Side-chain requirements of a nanobody against a thioredoxin domain-containing protein

The starting design is a nanobody (VHH) of 120 residues, modelled against a thioredoxin domain-containing protein from the Parcubacteria group. It lays its CDR3 loop along a target strand, with CDR2 and framework residues meeting the surface nearby. All structures and effects described here are computed, and none rests on a binding measurement.

Target sequence: MKLLKFGAVWCKECLVMKPMWAEIEEEIPELASEYYEADDNPEILKKYSVSDVPAFIFLDKEGTEILRLQGLQSKEELVKIVKENLDK

Starting nanobody sequence: EVQLAESGGGLVEPGGSLRLSCAASGRTSGIATMGWGRQAPGKQRELVATIFRDGSTEYVDSVKGRFTISRDNAKNTVYLQMNSLKPEDTAVYYCNAEIDIRPGVQLVSWGQGTQVTVSS

The predicted pose of the binder on its target:
Amino acid sequence: MKLLKFGAVWCKECLVMKPMWAEIEEEIPELASEYYEADDNPEILKKYSVSDVPAFIFLDKEGTEILRLQGLQSKEELVKIVKENLDK
Amino acid sequence: EVQLAESGGGLVEPGGSLRLSCAASGRTSGIATMGWGRQAPGKQRELVATIFRDGSTEYVDSVKGRFTISRDNAKNTVYLQMNSLKPEDTAVYYCNAEIDIRPGVQLVSWGQGTQVTVSS
Repeated sequence: MKLLKFGAVWCKECLVMKPMWAEIEEEIPELASEYYEADDNPEILKKYSVSDVPAFIFLDKEGTEILRLQGLQSKEELVKIVKENLDK
Repeated sequence: EVQLAESGGGLVEPGGSLRLSCAASGRTSGIATMGWGRQAPGKQRELVATIFRDGSTEYVDSVKGRFTISRDNAKNTVYLQMNSLKPEDTAVYYCNAEIDIRPGVQLVSWGQGTQVTVSS
């Protein structure tokens, strides 16, 4: 499983989510993730049809999207989702 | 669970046309979007066309003007009309649906795929 994180410097919710993900990634070091700044990556936003930030897209081992999250999420919910999908 | 069943693939010459269909069944009330992706040999699956609940559409640039997505909400069916087909359109075409589970969370479901081959 691979996580794509989309955010922007002007995005207030993204400022909340960044440190939350940093904590999760420290607690689950096997989580593979990539971050994309929206204003610098219009082609990647188009590829995954990302219209709003923050967005979090979960890919399986073949790179196929299985789940997407948008907006504020609690750390407890994110940890649950990551653990449920980590082996996909 | 949502089940997706594709049909309409086949072999066609360059410049030809095909129409793909995808019927959704099961717990369809949460479907927010339906669409099509494709996967060519040795490549990652790419989104091709999406139709949203409000009827708006999005396409990957390489198919704009050639492909048209449409939806029959009464049948929970999405269609992909593919015109002016090119060899680079050769792929397995997968139907997809994004299903609202709760605010800000969508599950993505995929069909089994239908082969489209464009060759002379």

Numbering is sequential along each chain. In CDR3, the backbones of G104, Q106 and V108 hydrogen bond to those of target Q70, R68 and I66, while V105 and L107 rest against target L69 and L67. Binder E98, R102 and D61 form salt bridges with target R68, E77 and K46, respectively, and E58 of CDR2 hydrogen bonds to target S49. Framework residues R45 and W110 lie against target T64, and L47 against target Y48. Each variant is built on and compared with the reference, the best design up to that point, which is initially the starting design.

Carrying G104Y, the binder is predicted to interact with the target far more weakly than the reference does. The glycine makes a backbone hydrogen bond with target Q70 and another from its backbone to the target loop residue Q73. With tyrosine, no reliable bound arrangement emerges. Glycine permits close approach and unusual backbone angles, and either may be needed here.

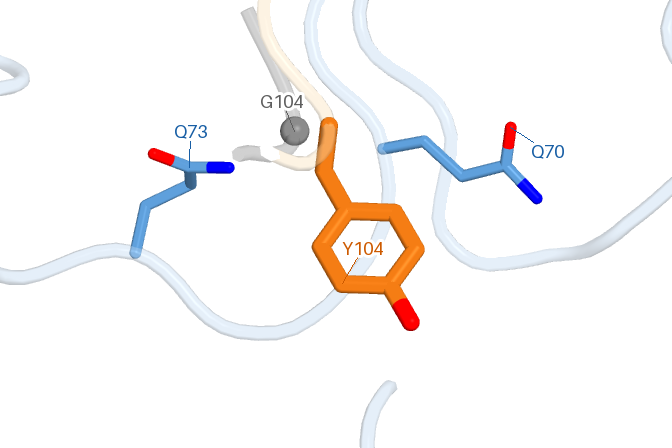
G104Y beside target Q70 and Q73, with the old side chain in gray, the new one in orange and target residues in blue. Dashes in these pictures mark polar contacts in a single prediction; a bond that most other predictions lack is treated as absent in the text.

Predicted affinity after L107I is sharply reduced. The leucine rests against L67 of the target strand, whereas the isoleucine variant cannot be placed on the target with confidence. Since the two residues match in size and are both hydrophobic, shape is the likely cause: isoleucine branches closer to the backbone.

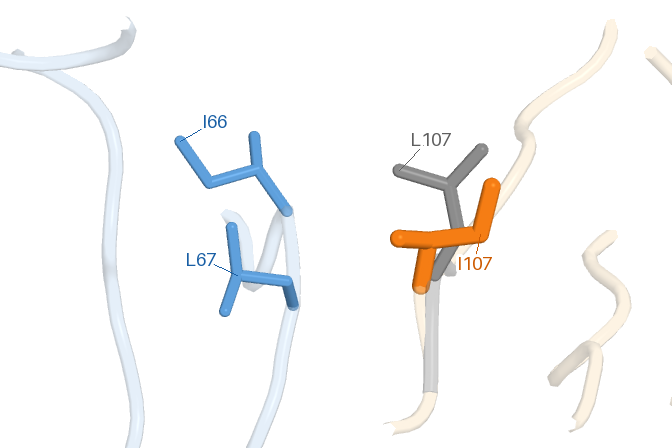
Binder mutation L107I, shown with target I66 and L67.

L107F, when placed in the reference, shifts computed binding very unfavorably. Again the leucine contact with target L67 gives way to an uncertain complex. A rigid, flat ring apparently cannot stand in for leucine, so hydrophobicity alone seems insufficient.

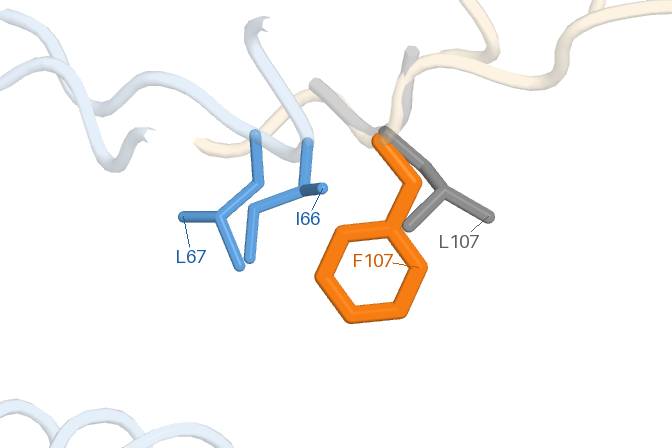
Binder mutation L107F next to target I66 and L67.

One would expect the V108Y variant to bind much more weakly than the reference. This CDR3 valine lies against target E65 and I66 and pairs its backbone with I66. The tyrosine variant has no dependable binding geometry, perhaps because the larger side chain cannot fit while the backbones stay close enough to pair.

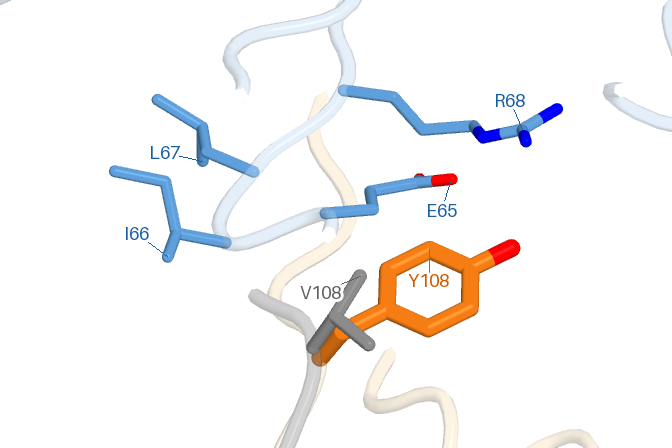
V108Y alongside the target stretch from E65 to R68.

With R102L, the modelled interaction is far weaker than that of the reference. The arginine reaches from CDR3 to form a salt bridge with E77 on a target helix. Leucine is shorter and uncharged, and leaves the binder's position unresolved. This suggests that the acidic site calls for a long, positive partner.

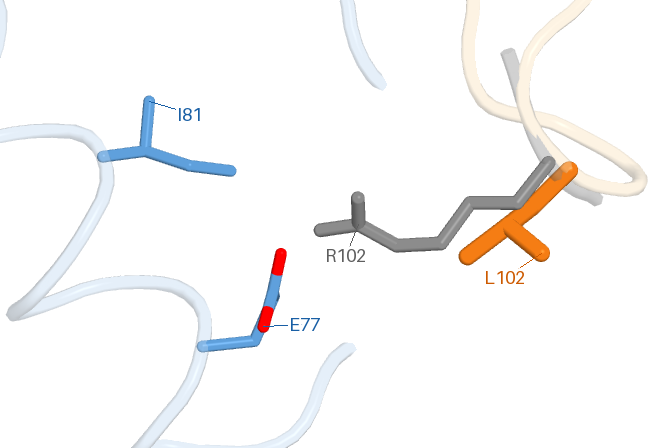
R102L with target helix residues E77 and I81.

After D100E, predicted affinity is improved. Neither aspartate nor glutamate at this CDR3 position keeps a stable contact with the target, so the contacts do not explain the gain. The mutation preserves the charge and adds a methylene group, which might affect the loop's own conformation. D100E is carried forward into the new reference.

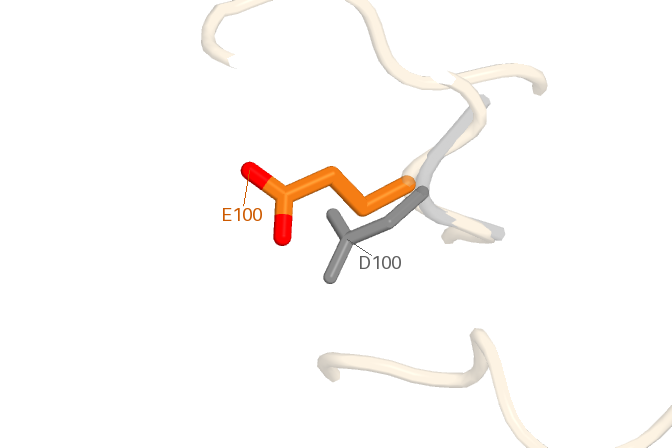
D100E in the binder, with no target residue near enough to be drawn.

Introducing L107R moves predicted binding a long way in the unfavorable direction. Where leucine sits against target L67, arginine only grazes I66 and L67. Both target residues are nonpolar, and they probably offer little to offset the cost of drawing a charged group out of water.

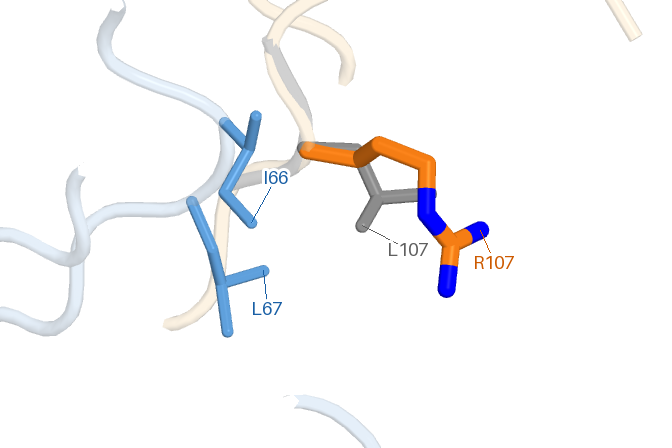
Binder mutation L107R beside target I66 and L67.

The L107H variant is expected to bind much less tightly than the reference. Histidine makes only marginal contact with target I66 and L67, in place of leucine's packing with L67. Taken together, the branched, aromatic, charged and polar replacements imply that this site selects for both the shape and the nonpolar character of leucine.

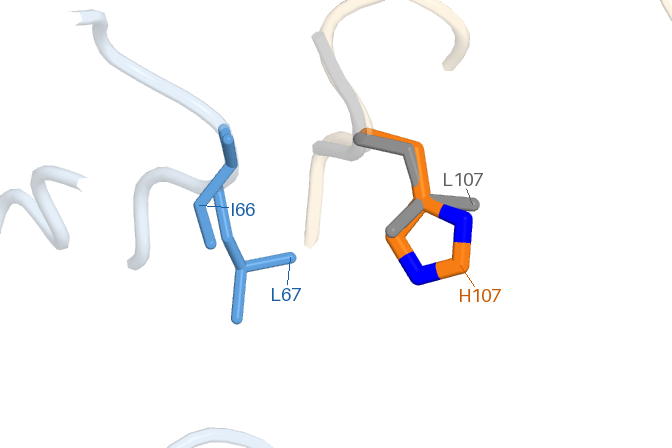
Binder mutation L107H, drawn with target I66 and L67.

Carrying E58I, the binder forms a stronger predicted interaction than the reference. This CDR2 position exchanges a hydrogen bond to target S49 for packing against both S49 and K46. Binder T50 now touches and hydrogen bonds to S49, and framework Q44 gains a hydrogen bond to the backbone of target E62. Isoleucine plausibly suits the nonpolar stem of the lysine, while T50 supplies the serine with a polar partner. E58I joins D100E in the reference.

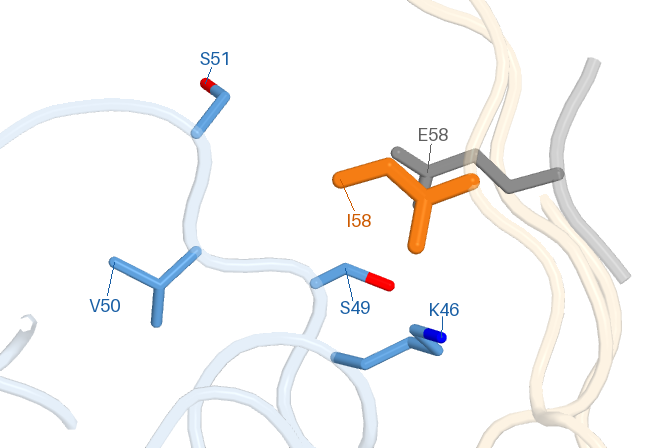
E58I facing target K46, S49, V50 and S51.

Computed affinity after V108I is greatly reduced. Isoleucine keeps the backbone bond to target I66 and the contacts with E65 and I66, but lacks the contact that valine makes with L67 in the current reference. Further away, binder Q44 loses its bond to target E62, and T50 and I58 lose their packing with target S49 and K46. As with tyrosine, added bulk seems to be the problem, and here a single extra carbon may displace the binder.

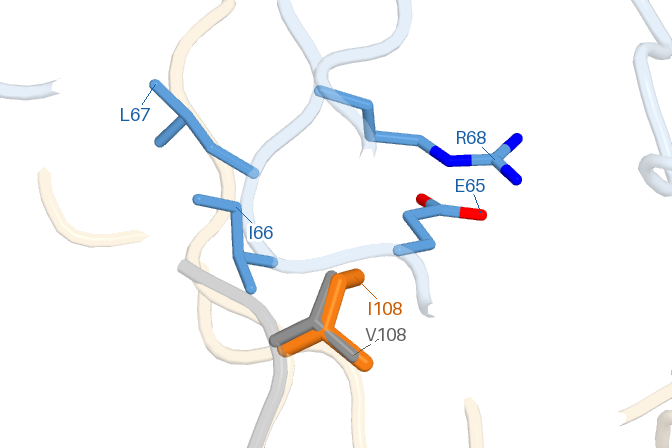
V108I against target E65, I66, L67 and R68.

F52V, placed in the reference, has a strongly unfavorable effect on modelled binding. The CDR2 phenylalanine rests on target loop residue S51, where valine makes no lasting contact and is probably too short. Binder T50 also loses its hold on target S49, and Q44 its bond to target E62. Binder L107 recovers a contact with target L67 that the current reference lacks, but this does not compensate.

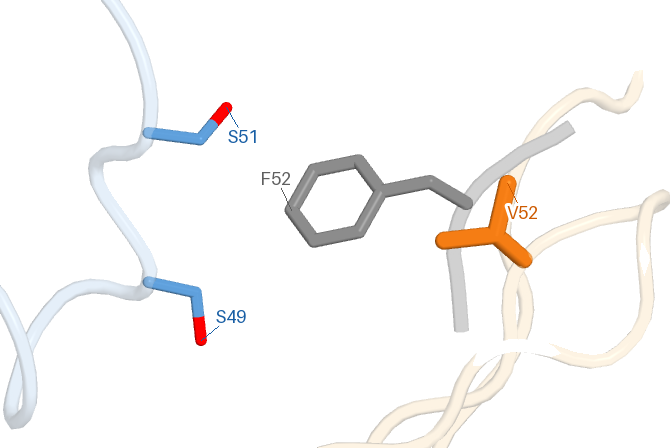
F52V near target loop residues S49 and S51.

One would expect the F52Y variant to bind more weakly than the reference. Although tyrosine retains the ring, it too fails to stay in contact with target S51, and binder T50, Q44 and L107 change as they do with valine. The penalty is smaller than for valine, suggesting that the ring has value but that the added hydroxyl is poorly accommodated.

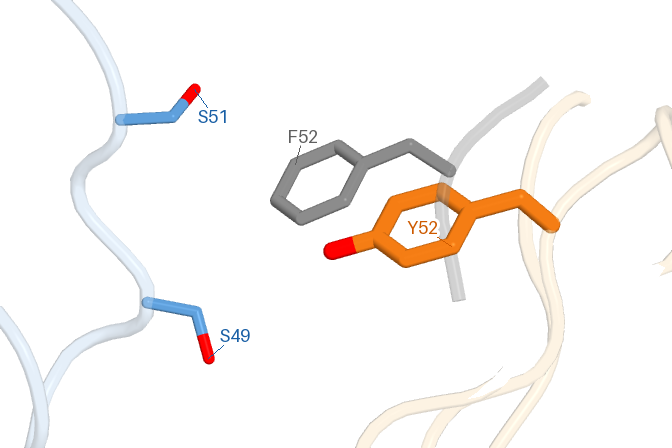
F52Y, shown with target S49 and S51.

With V105A, the binder's predicted interaction is weaker than that of the reference. Valine in this CDR3 position nestles against target L69, while alanine merely brushes R68 and L69. Binder R102 gains a hydrogen bond to target Q73, but Q44 loses its bond to target E62, and T50 and I58 lose packing with target S49 and K46. A methyl group is probably too small to cover the leucine.

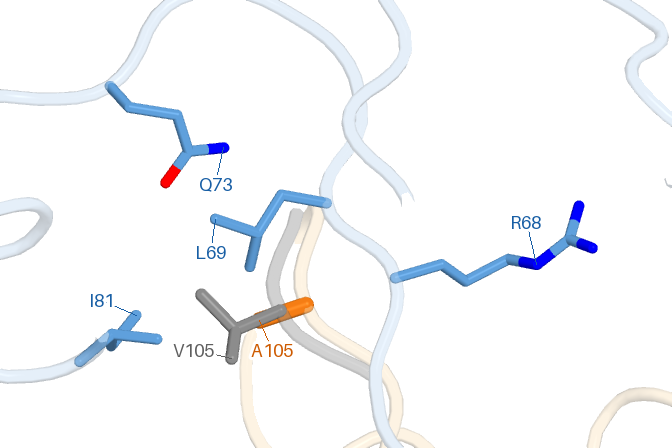
V105A among target R68, L69, Q73 and I81.

Affinity after I58V is predicted to fall steeply. Isoleucine spans target K46 and S49, but valine, one carbon shorter, only skims S49. The packing of binder T50 with S49 and the Q44 bond to target E62 also disappear, although L107 regains target L67. The benefit of isoleucine therefore seems to depend on its reach as well as its nonpolar character.

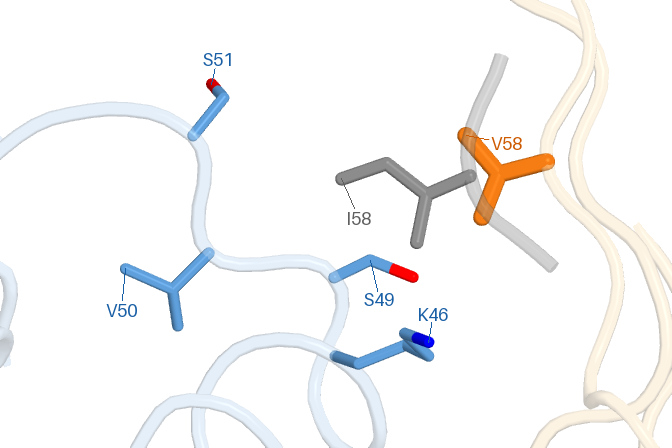
I58V opposite target K46 and the loop from S49 to S51.

Placing Q106W in the reference shifts computed binding unfavorably. Like glutamine, tryptophan pairs its backbone with target R68 and lies against that residue, and it adds a contact with target Q70. Binder I58, however, loses target K46. The local contacts do not account for the decline, though the large ring may be accommodated at the expense of the fit elsewhere.

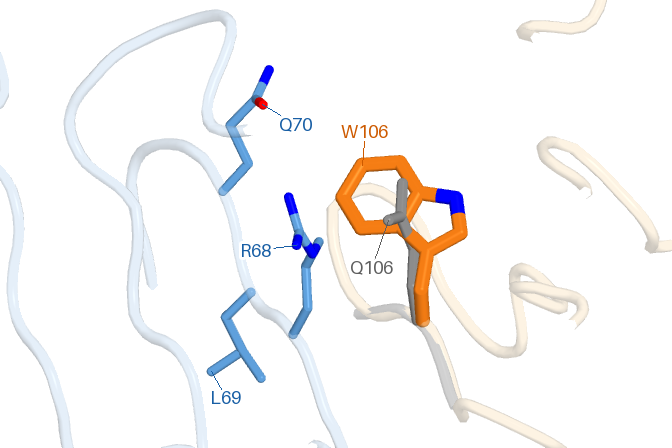
Q106W over target strand residues R68, L69 and Q70.

The E98G variant is expected to bind much more tightly than the reference. This CDR3 glutamate touches target R68 and forms a salt bridge with it, but also sits near the like charge of target E65. Glycine gives up all of this and has no persistent target contact, while binder I58 gains target S51 and L107 regains target L67. Relief of repulsion, extra room or a freer backbone may outweigh the lost salt bridge, and this variant cannot separate those explanations. E98G is kept in the reference.

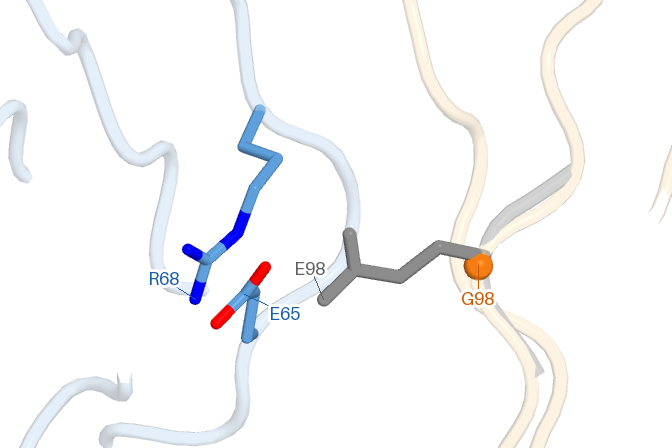
E98G with target E65 and R68.

Carrying I58R, the binder is predicted to engage the target more weakly than the reference does. Isoleucine now contacts target K46, S49 and S51, of which arginine retains only S49. Binder Q44 loses its contacts with target E62, and T50 its hydrogen bond to S49. A positive charge near K46 may be unwelcome, but glutamate also fares worse than isoleucine, so the likelier preference is for a nonpolar side chain of sufficient length.

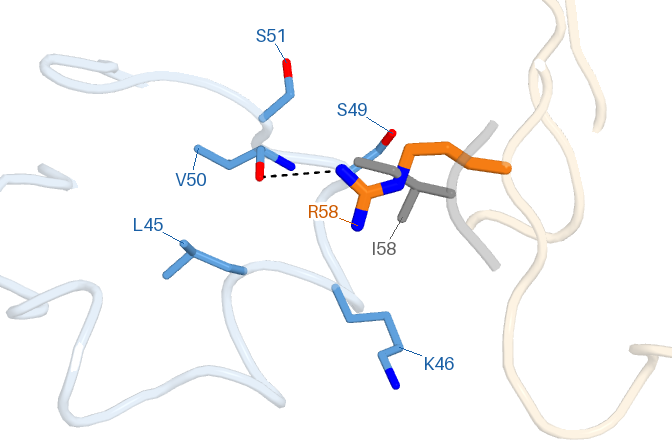
I58R beside target L45, K46, S49, V50 and S51.

The best design overall is thus E58I+E98G+D100E, which has a confidently modelled interface and is predicted to bind far better than the starting design.

Final nanobody sequence: EVQLAESGGGLVEPGGSLRLSCAASGRTSGIATMGWGRQAPGKQRELVATIFRDGSTIYVDSVKGRFTISRDNAKNTVYLQMNSLKPEDTAVYYCNAGIEIRPGVQLVSWGQGTQVTVSS

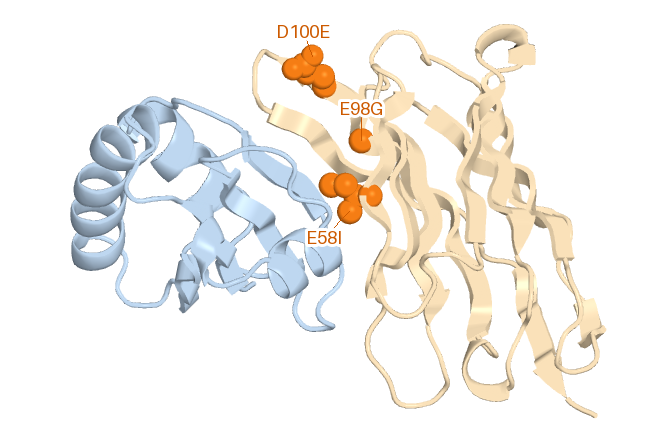
The whole final complex, with the target in pale blue, the binder in pale orange and the side chains that differ from the start as orange spheres.

The predictions favor a binder whose CDR3 pairs its backbone with the target strand from I66 to Q70 and fits it closely. That means glycine at binder position 104, valine at 105 against target L69, leucine at 107 against target L67, and valine at 108 against target E65 and I66. Glutamine is preferred to tryptophan at 106, and arginine at 102 supplies a partner for target E77. On the neighboring surface, target K46, S49 and S51 are best served by isoleucine at binder position 58 and phenylalanine at 52, supported by T50. The framework contacts of Q44, R45, L47, D61 and W110 complete the modelled interface, although their importance is untested.

The predictions also favor glycine over glutamate at binder position 98, near target E65, and glutamate over aspartate at 100, for reasons the contacts do not reveal. They argue against added bulk at 104, 106 and 108, smaller side chains at 52, 58 and 105, a hydroxyl on the ring at 52, charge at 58, loss of the charge at 102, and replacement of the leucine at 107. On this target, an exact fit appears to count for more than a larger side chain or the retention of every salt bridge.